# Side-chain changes in a minibinder against an asymmetrical bis(5'-nucleosyl)-tetraphosphatase

The target is bis(5'-nucleosyl)-tetraphosphatase (asymmetrical) from the TACK group, or possibly one domain of it.

Target sequence: MLWKDVLKNMLKEYSAGAVLFGNFANNERKFLLLHYTSGHWDFPKGNVEAGETETETVKREIFEETGITDIRFVEGFVQPTFYKYKRGGSLVHKKVSFYLAQTATSSIKLSNEHQDFLWAECFSALTTLTYRSARDILVSADKFIKDRQKI

Starting binder sequence: PPIDPDNLSDEEMDRVRDKLRPIRQSPRIEELLDELDAELKELGAPTYEQFISVIEDVVKRNQ

Predicted structure:
Amino acid sequence: MLWKDVLKNMLKEYSAGAVLFGNFANNERKFLLLHYTSGHWDFPKGNVEAGETETETVKREIFEETGITDIRFVEGFVQPTFYKYKRGGSLVHKKVSFYLAQTATSSIKLSNEHQDFLWAECFSALTTLTYRSARDILVSADKFIKDRQKI
Amino acid sequence: PPIDPDNLSDEEMDRVRDKLRPIRQSPRIEELLDELDAELKELGAPTYEQFISVIEDVVKRNQ
């Protein structure tokens, strides 16, 4: 057995993404959703590569997927998610860490991995997101933003 | 019993990822993975706890 291959697979089953929001016209908070060519609506995310921190991965993936460079992380929000799937008869454990980030940029240049995008307020985003885990993260993110903005 | 990487619990895999974090973030990741590979090969059929211990030892040695 080549343990290096086992270890590399364990590192590949680790992704980071972000709930990305902006307060655009009329200070209306909107969240970015991407329509993946696989048919699912989700947040921007991707595999953590060798030598990257999770936040470096988020910056890189958001840039690659959307062209946005002016993201600012909201301190104190990290939400892990876990799911399992089969690959070649083996059970794979995947972890995705979701951060919270803000941008002032609403223009999107989609990569070929995505067929559409949506800037949506919280309720519309909840009805658009494909997976329950993503909807739960959005609820937590929206609450976190509101709690930090309370006067 | 020997570790089965394809059959770890969520808690076991999360612990492995936590222990691997310094290695994943290192600019020397390929060198450290080679070191891990060599040590695990020497054990032959490591248990889960031996697998964790090898990771911890390599991390500590390379801090």

All structures and shifts in binding described here are computed predictions, and none has been confirmed by measurement.

## 1. Binder positions 14, 17 and 24

Given serine in place of Asp14 and tyrosine in place of both Arg17 and Arg24, the mutant is expected to bind about as well as the starting design. Ser14 still touches target Phe82 but gives up the salt bridge to target Lys95, which binder Asp18 now makes. Tyr17 adds contact with target Met10 and Tyr14. Tyr24 loses target Val48 but keeps Leu11, Tyr14 and a backbone hydrogen bond to Gly51. Gains and losses may cancel, and the starting design remains the template for further changes.

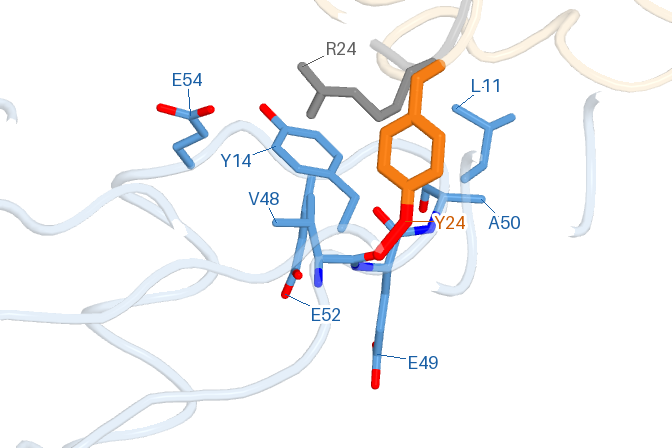
Tyrosine in place of Arg24 near target Leu11, Tyr14 and Val48, with the old side chain gray, the new one orange and target residues blue. Here and below, any dashes link polar atoms that lie close in one sampled model; the description keeps to bonds found in a majority of the models.

## 2. Binder positions 14, 24 and 40

With arginine in place of Asp14, methionine in place of Arg24 and aspartate in place of Leu40, predicted target engagement is greatly reduced. The mutant cannot be placed reliably on the target, so only the old contacts offer clues. Arg14 would put a positive charge beside target Lys95, and Asp40 would replace a hydrophobic partner of target Trp3 with a charged one. Either could be costly, as could losing Arg24. The template is retained.

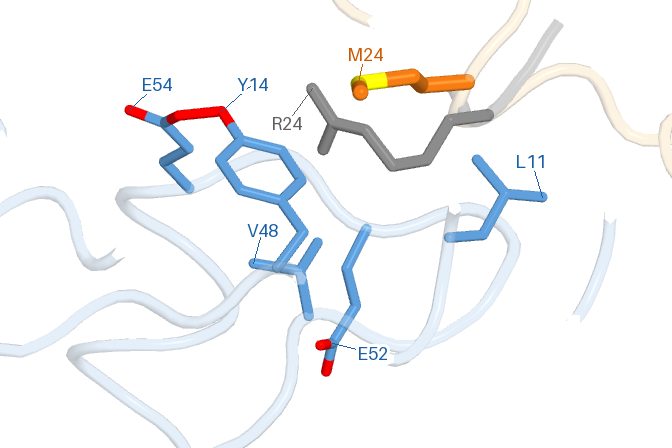
Methionine in place of Arg24 near target Leu11, Tyr14 and Val48, with the mutant laid onto the template's pose.

## 3. Binder position 5

Phenylalanine in place of Pro5 gives a prediction of better binding. In this loop near the binder's N-terminus, proline touches only Val6 of the target's first helix. The larger ring also reaches target Trp3 and Met10, and its backbone hydrogen-bonds to target His93. Binder Val16 and Leu20 gain contact with Met10 too. Fuller coverage of this hydrophobic patch probably outweighs small losses at binder Arg17, Asp34 and Asp37. This mutant becomes the template.

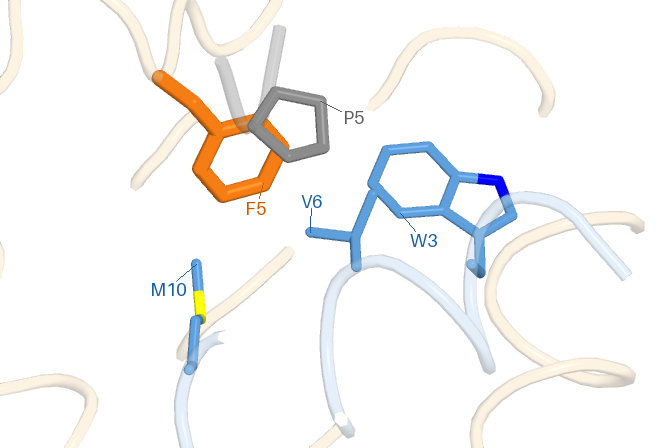
Phenylalanine in place of Pro5, beside target Trp3, Val6 and Met10.

## 4. Binder position 14

Glycine in place of Asp14 sharply lowers the predicted affinity, and no dependable bound arrangement emerges. In the template, Asp14 projects from the binder's first helix, rests against target Phe82 and pairs with target Lys95. Glycine has no side chain for either role and also tends to destabilize helices, both plausible causes. The template keeps Asp14.

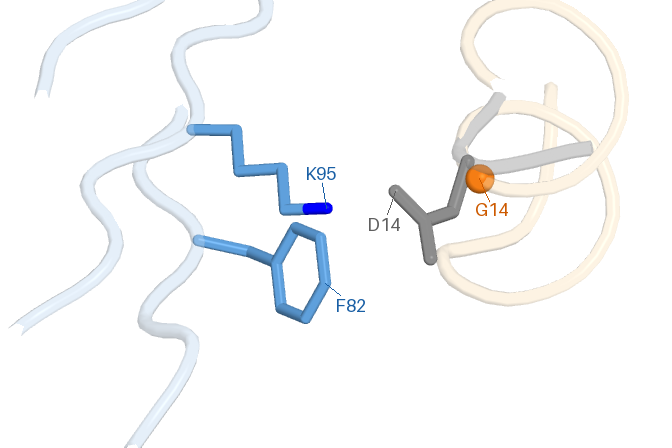
Glycine in place of Asp14 near target Phe82 and Lys95, with the mutant laid onto the template's pose.

## 5. Binder positions 5, 14 and 17

Proline in place of Phe5, asparagine in place of Asp14 and histidine in place of Arg17 together strengthen the modelled interface greatly. The restored proline touches target Trp3 and Val6, giving up Met10 and His93. Asn14 stays against target Phe82 and hydrogen-bonds to Lys95 where aspartate made a salt bridge. His17 loses arginine's hydrogen bond to the backbone of target His93 but lies against target Tyr14 and Lys95. Binder Asp10 gains a hydrogen bond to His93.

A compact, largely neutral ring may suit the neighborhood of Lys95 better than a long cation, although no single change can be credited. This mutant becomes the template, differing from the start only by Asn14 and His17.

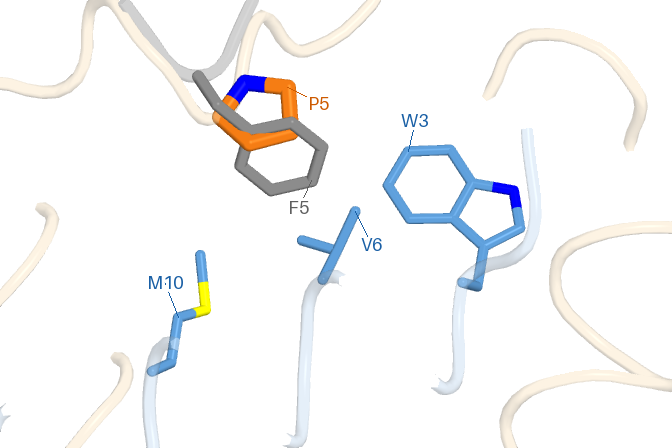
Proline in place of Phe5, beside target Trp3, Val6 and Met10.

## 6. Binder positions 29, 40 and 51

The mutant with leucine in place of Ile29 and tyrosine in place of both Leu40 and Phe51 should, by prediction, bind far less tightly than the template. Position 29 stays marginal to the interface, and Tyr40 still meets target Trp3. Tyr51, on the third helix, keeps target Trp3 and Leu7 but loses Met10. Hydroxyl groups may be poorly accommodated at this hydrophobic patch, but the modest contact differences do not fully explain the drop. None of the changes is kept.

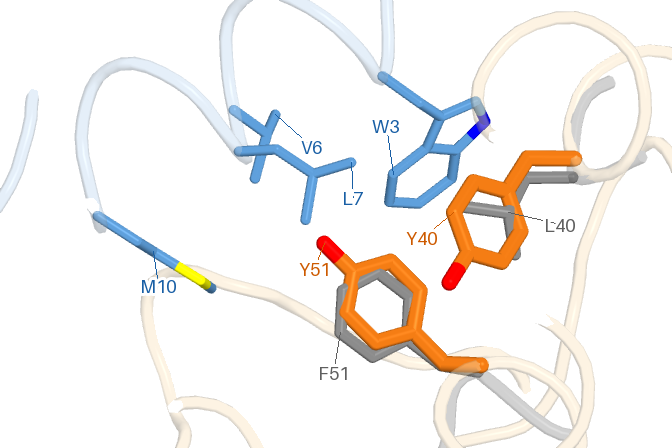
Tyrosine in place of Phe51 and of Leu40, near target Trp3, Val6, Leu7 and Met10.

## 7. Binder position 10

Given glutamate in place of Asp10, the mutant is expected to fall far short of the template in binding. Glu10 still touches target Phe82 but no longer hydrogen-bonds to target His93, and binder His17 loses target Tyr14. Because the charge is unchanged, the extra methylene probably carries the carboxylate out of position. Asp10 stays.

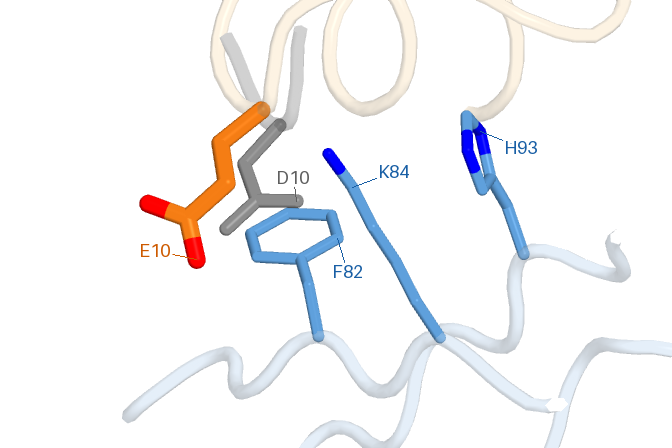
Glutamate in place of Asp10, beside target Phe82, Lys84 and His93.

## 8. Binder position 41

With glycine in place of Lys41, predicted target engagement is comparable to the template's. This lysine, on the second helix, only grazes target Met1, Leu2 and Trp3, and glycine still brushes Trp3. Binder Arg24 gains a hydrogen bond to the backbone of target Leu11. The lysine appears to contribute little, and the template is unchanged.

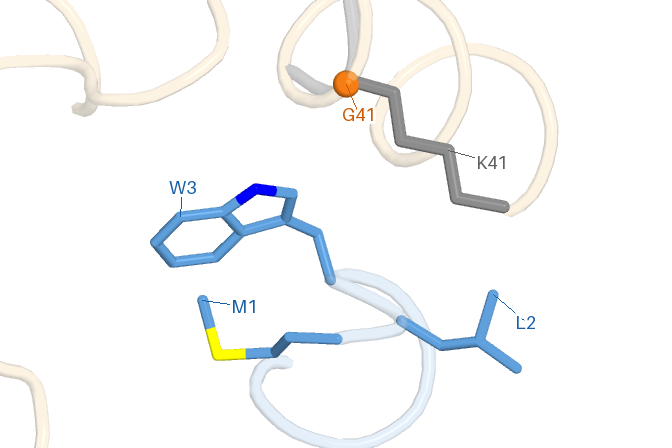
Glycine in place of Lys41, near target Met1, Leu2 and Trp3.

## 9. Binder position 23

Valine in place of Ile23 gives a prediction of essentially unchanged binding. Isoleucine at this first-helix position has no consistent partner on the target, and valine makes only a glancing contact with target Leu11. Trimming a side chain so peripheral to the interface apparently matters little. The template keeps Ile23.

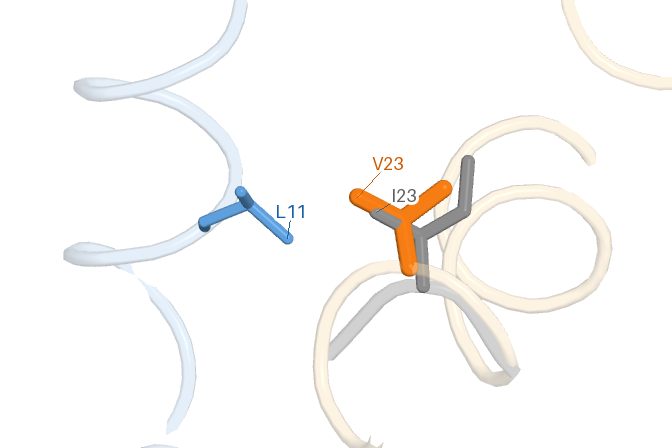
Valine in place of Ile23, near target Leu11.

## 10. Binder positions 5, 24 and 36

Leucine in place of Pro5, lysine in place of Arg24 and isoleucine in place of Leu36 sharply lower the predicted affinity. Leu5 adds contacts with target Met1 and His93, and Ile36 keeps target Leu7. Lys24 hydrogen-bonds to the backbone of target Leu11 and Val48 but loses Tyr14 and Gly51. Binder Asp10 and His17 also lose target His93 and Tyr14, respectively. Positive charge alone may not replace arginine's broad, flat end, though the other changes could share responsibility. The template stands.

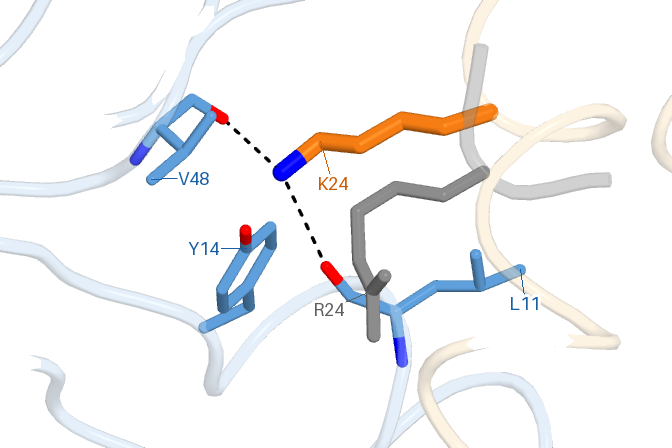
Lysine in place of Arg24 near target Leu11, Tyr14 and Val48, with the template laid onto the mutant's pose.

## 11. Binder position 5

Glycine in place of Pro5 weakens the modelled interface. Proline's contacts with target Trp3 and Val6 disappear, and binder Met13 loses target Met10. Glycine offers no hydrophobic surface and probably loosens the loop, which a new hydrogen bond from binder Arg24 to the backbone of target Leu11 does not appear to offset. Pro5 is retained.

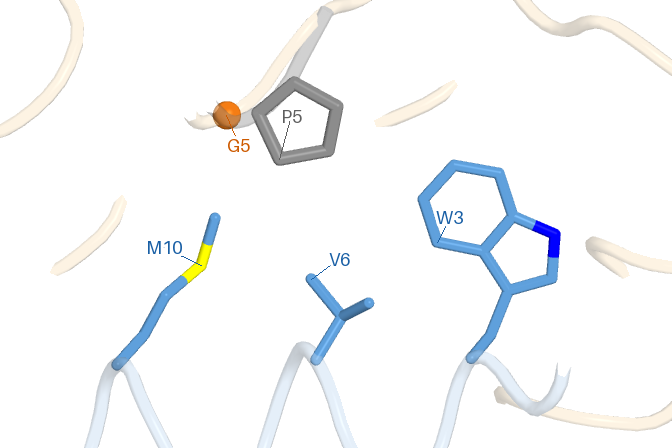
Glycine in place of Pro5, beside target Trp3, Val6 and Met10.

## 12. Binder positions 5, 36 and 40

The mutant with valine in place of Pro5, tryptophan in place of Leu36 and methionine in place of Leu40 is predicted to bind far less tightly than the template. Val5 keeps target Val6 but loses Trp3, which Met40 still touches. Trp36 extends beyond target Leu7 to Trp3 and Lys4. Meanwhile, binder Asp10, His17 and Arg24 lose their respective links to target His93, Tyr14 and Gly51. Added bulk may displace the first helix, but the cause is not isolated. The changes are discarded.

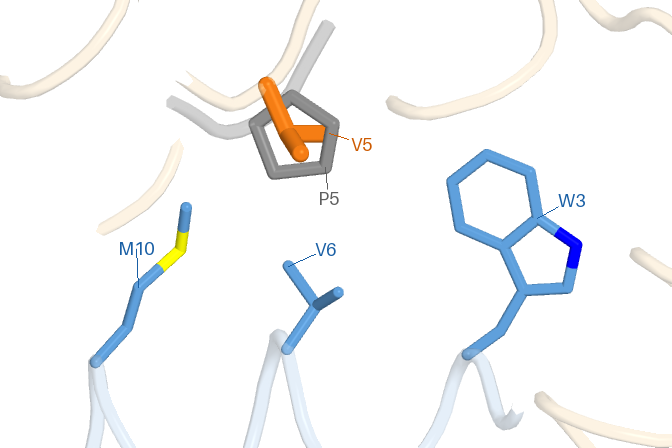
Valine in place of Pro5, beside target Trp3, Val6 and Met10.

## 13. Binder position 20

Given isoleucine in place of Leu20, the mutant is expected to roughly equal the template in binding. Leucine on the first helix meets target Leu7 and Leu11, whereas isoleucine meets only Leu11. Binder Asp34 gains some contact with target Lys4. The lost contact may be cheap because binder Leu33, Leu36 and Phe51 also cover Leu7. The template keeps Leu20.

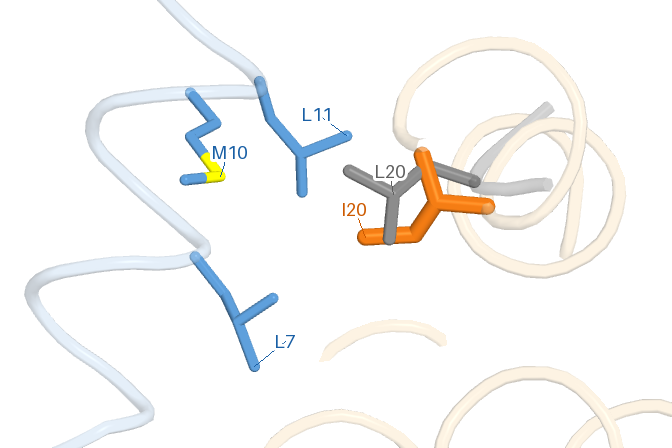
Isoleucine in place of Leu20, beside target Leu7, Met10 and Leu11.

## 14. Binder position 24

With glutamine in place of Arg24, predicted target engagement is greatly reduced. Gln24 still touches target Leu11 and Tyr14 and hydrogen-bonds to the backbone of Val48, but the backbone hydrogen bond to Gly51 is gone. Binder Arg21 gains a hydrogen bond to target Tyr14, while binder Asp10 loses its bond to target His93. Since uncharged tyrosine is tolerated in mutant 1, albeit alongside other changes, a large, flat side chain that preserves the Gly51 bond may matter more than charge. Arg24 stays.

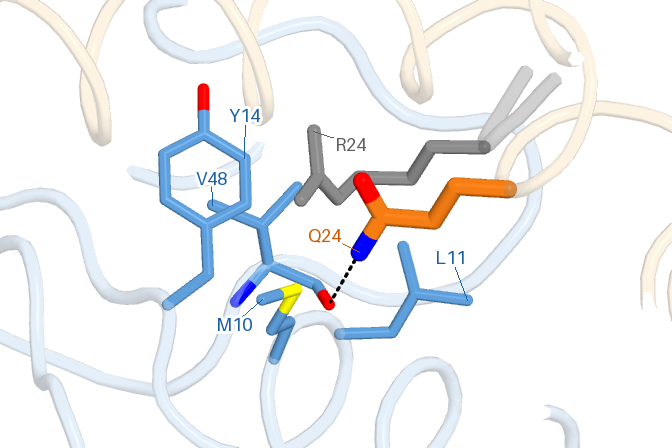
Glutamine in place of Arg24, beside target Leu11, Tyr14 and Val48.

## 15. Binder positions 5, 20 and 51

Isoleucine in place of Pro5, methionine in place of Leu20 and tryptophan in place of Phe51 give a prediction of worse binding. All three keep their predecessors' partners, while Trp51 adds target Val6 and the Ile5 backbone bonds to target His93. However, binder Asp10 and Arg24 lose their hydrogen bonds to target His93 and Gly51, and binder Leu33 loses target Lys4. Extra hydrophobic contact seems not to repay these losses, and the template is kept.

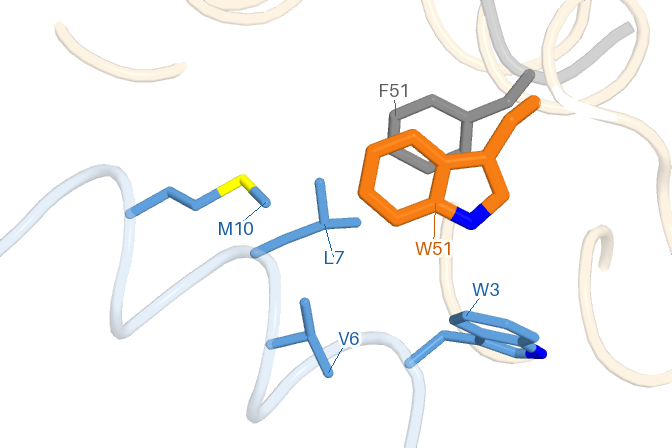
Tryptophan in place of Phe51, beside target Trp3, Val6, Leu7 and Met10.

## 16. Binder position 14

Arginine in place of Asn14 sharply lowers the predicted affinity. Arg14 still rests against target Phe82, but the hydrogen bond to target Lys95 is lost, as is the one between binder Asp10 and target His93. Arginine cannot accept a hydrogen bond from lysine through its side chain and probably repels it. This fits mutant 2, and the better predictions with aspartate, serine or asparagine here. Asn14 is retained.

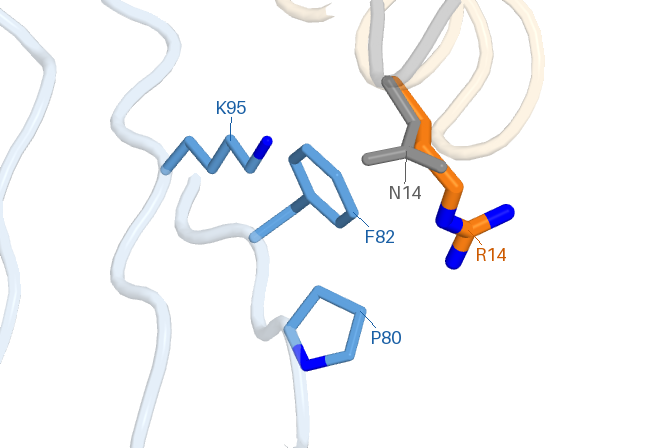
Arginine in place of Asn14, beside target Pro80, Phe82 and Lys95.

## 17. Binder positions 5, 25 and 55

Tryptophan in place of Pro5, arginine in place of Gln25 and valine in place of Ile55 greatly weaken the modelled interface. Trp5 keeps target Trp3 and Val6 and adds a backbone hydrogen bond to His93. Positions 25 and 55 are peripheral before and after. Binder Asp10, His17 and Phe51 lose target His93, Tyr14 and Met10, respectively. Tryptophan may disturb its neighbors, but phenylalanine's benefit in mutant 3 argues against blaming ring size alone. The template is unchanged.

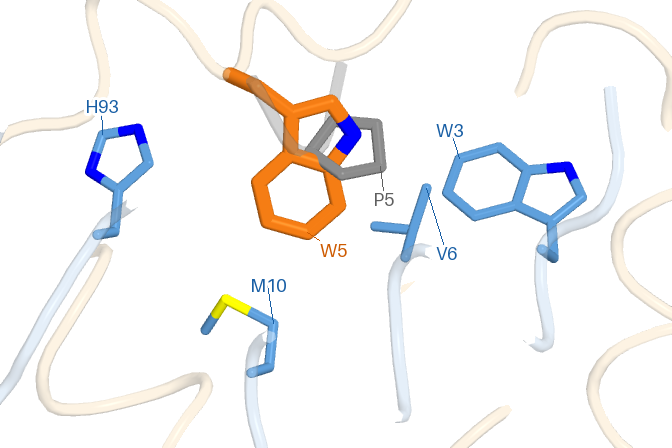
Tryptophan in place of Pro5, beside target Trp3, Val6, Met10 and His93.

## 18. Binder positions 13, 34 and 36

The mutant with threonine in place of Met13, glutamate in place of Asp34 and isoleucine in place of Leu36 should, by prediction, bind far less tightly than the template. Met13 spans target Met10 and His93, whereas Thr13 touches only Phe82. Glu34 keeps the salt bridge to target Lys4, and Ile36 keeps target Leu7. Binder Asp10, Arg24 and Glu30 lose their respective polar links to target His93, Gly51 and Lys4. Losing methionine's reach is a plausible cause, though Ile36 also appears in mutant 10 and cannot be excluded. None of the changes is kept.

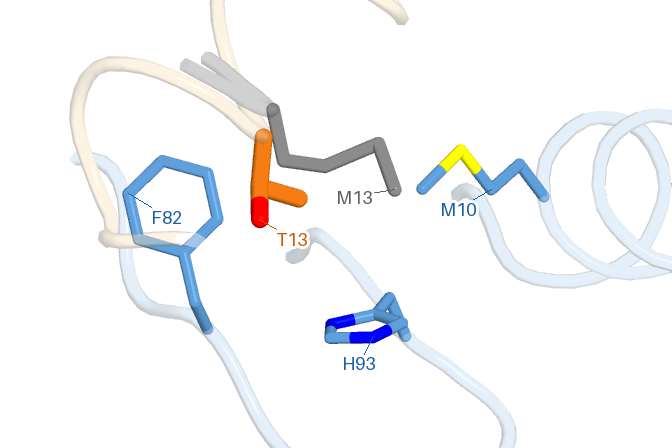
Threonine in place of Met13, beside target Met10, Phe82 and His93.

## Final design and target preferences

The best design is mutant 5, which carries asparagine in place of Asp14 and histidine in place of Arg17. It is predicted to bind far better than the start, with a confidently modelled interface.

Final binder sequence: PPIDPDNLSDEEMNRVHDKLRPIRQSPRIEELLDELDAELKELGAPTYEQFISVIEDVVKRNQ

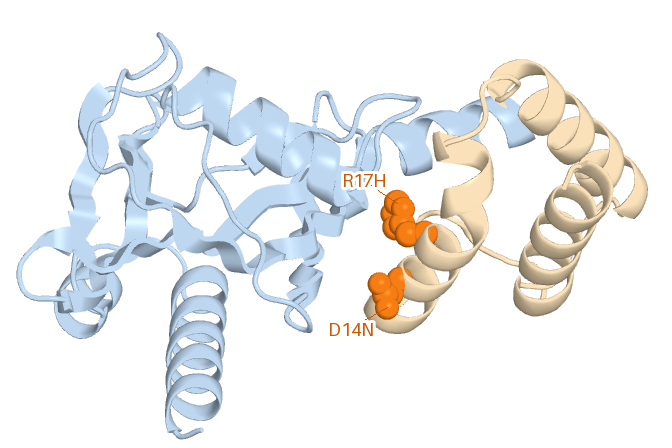
The final complex, with the target pale blue, the binder pale orange and the side chains that differ from the start as orange spheres.

The predictions favor hydrophobic cover for target Trp3, Val6, Leu7, Met10 and Leu11, supplied by binder Ile3, Pro5, Met13, Leu20, Leu33, Leu36, Leu40, Pro46 and Phe51. Position 5 benefits from a ring, proline or phenylalanine, while position 20 accepts leucine or isoleucine. Binder Glu30 and Asp34 complement target Lys4 with negative charge, and Glu30 also pairs with Lys8.

Along the target's strands, the predictions favor a precise polar fit: aspartate at binder position 10 for target His93, and a short hydrogen-bond acceptor at 14 for target Phe82 and Lys95. Asn14 paired with His17 does best, with binder Asp18 supplying the salt bridge to Lys95. Position 24 appears to need a large, flat-ended side chain such as arginine against target Leu11 and Tyr14, with its backbone bonded to Gly51.

The predictions disfavor glycine at binder positions 5 and 14, arginine at 14, glutamate at 10 and glutamine at 24. Combinations that add bulk at 36, 40 or 51 also fare poorly, whereas positions 23 and 41 tolerate the smaller residues tried. Many of the weaker mutants gain contacts yet lose the hydrogen bond from binder Asp10 to target His93, so preserving the existing polar contacts appears more valuable than enlarging the interface.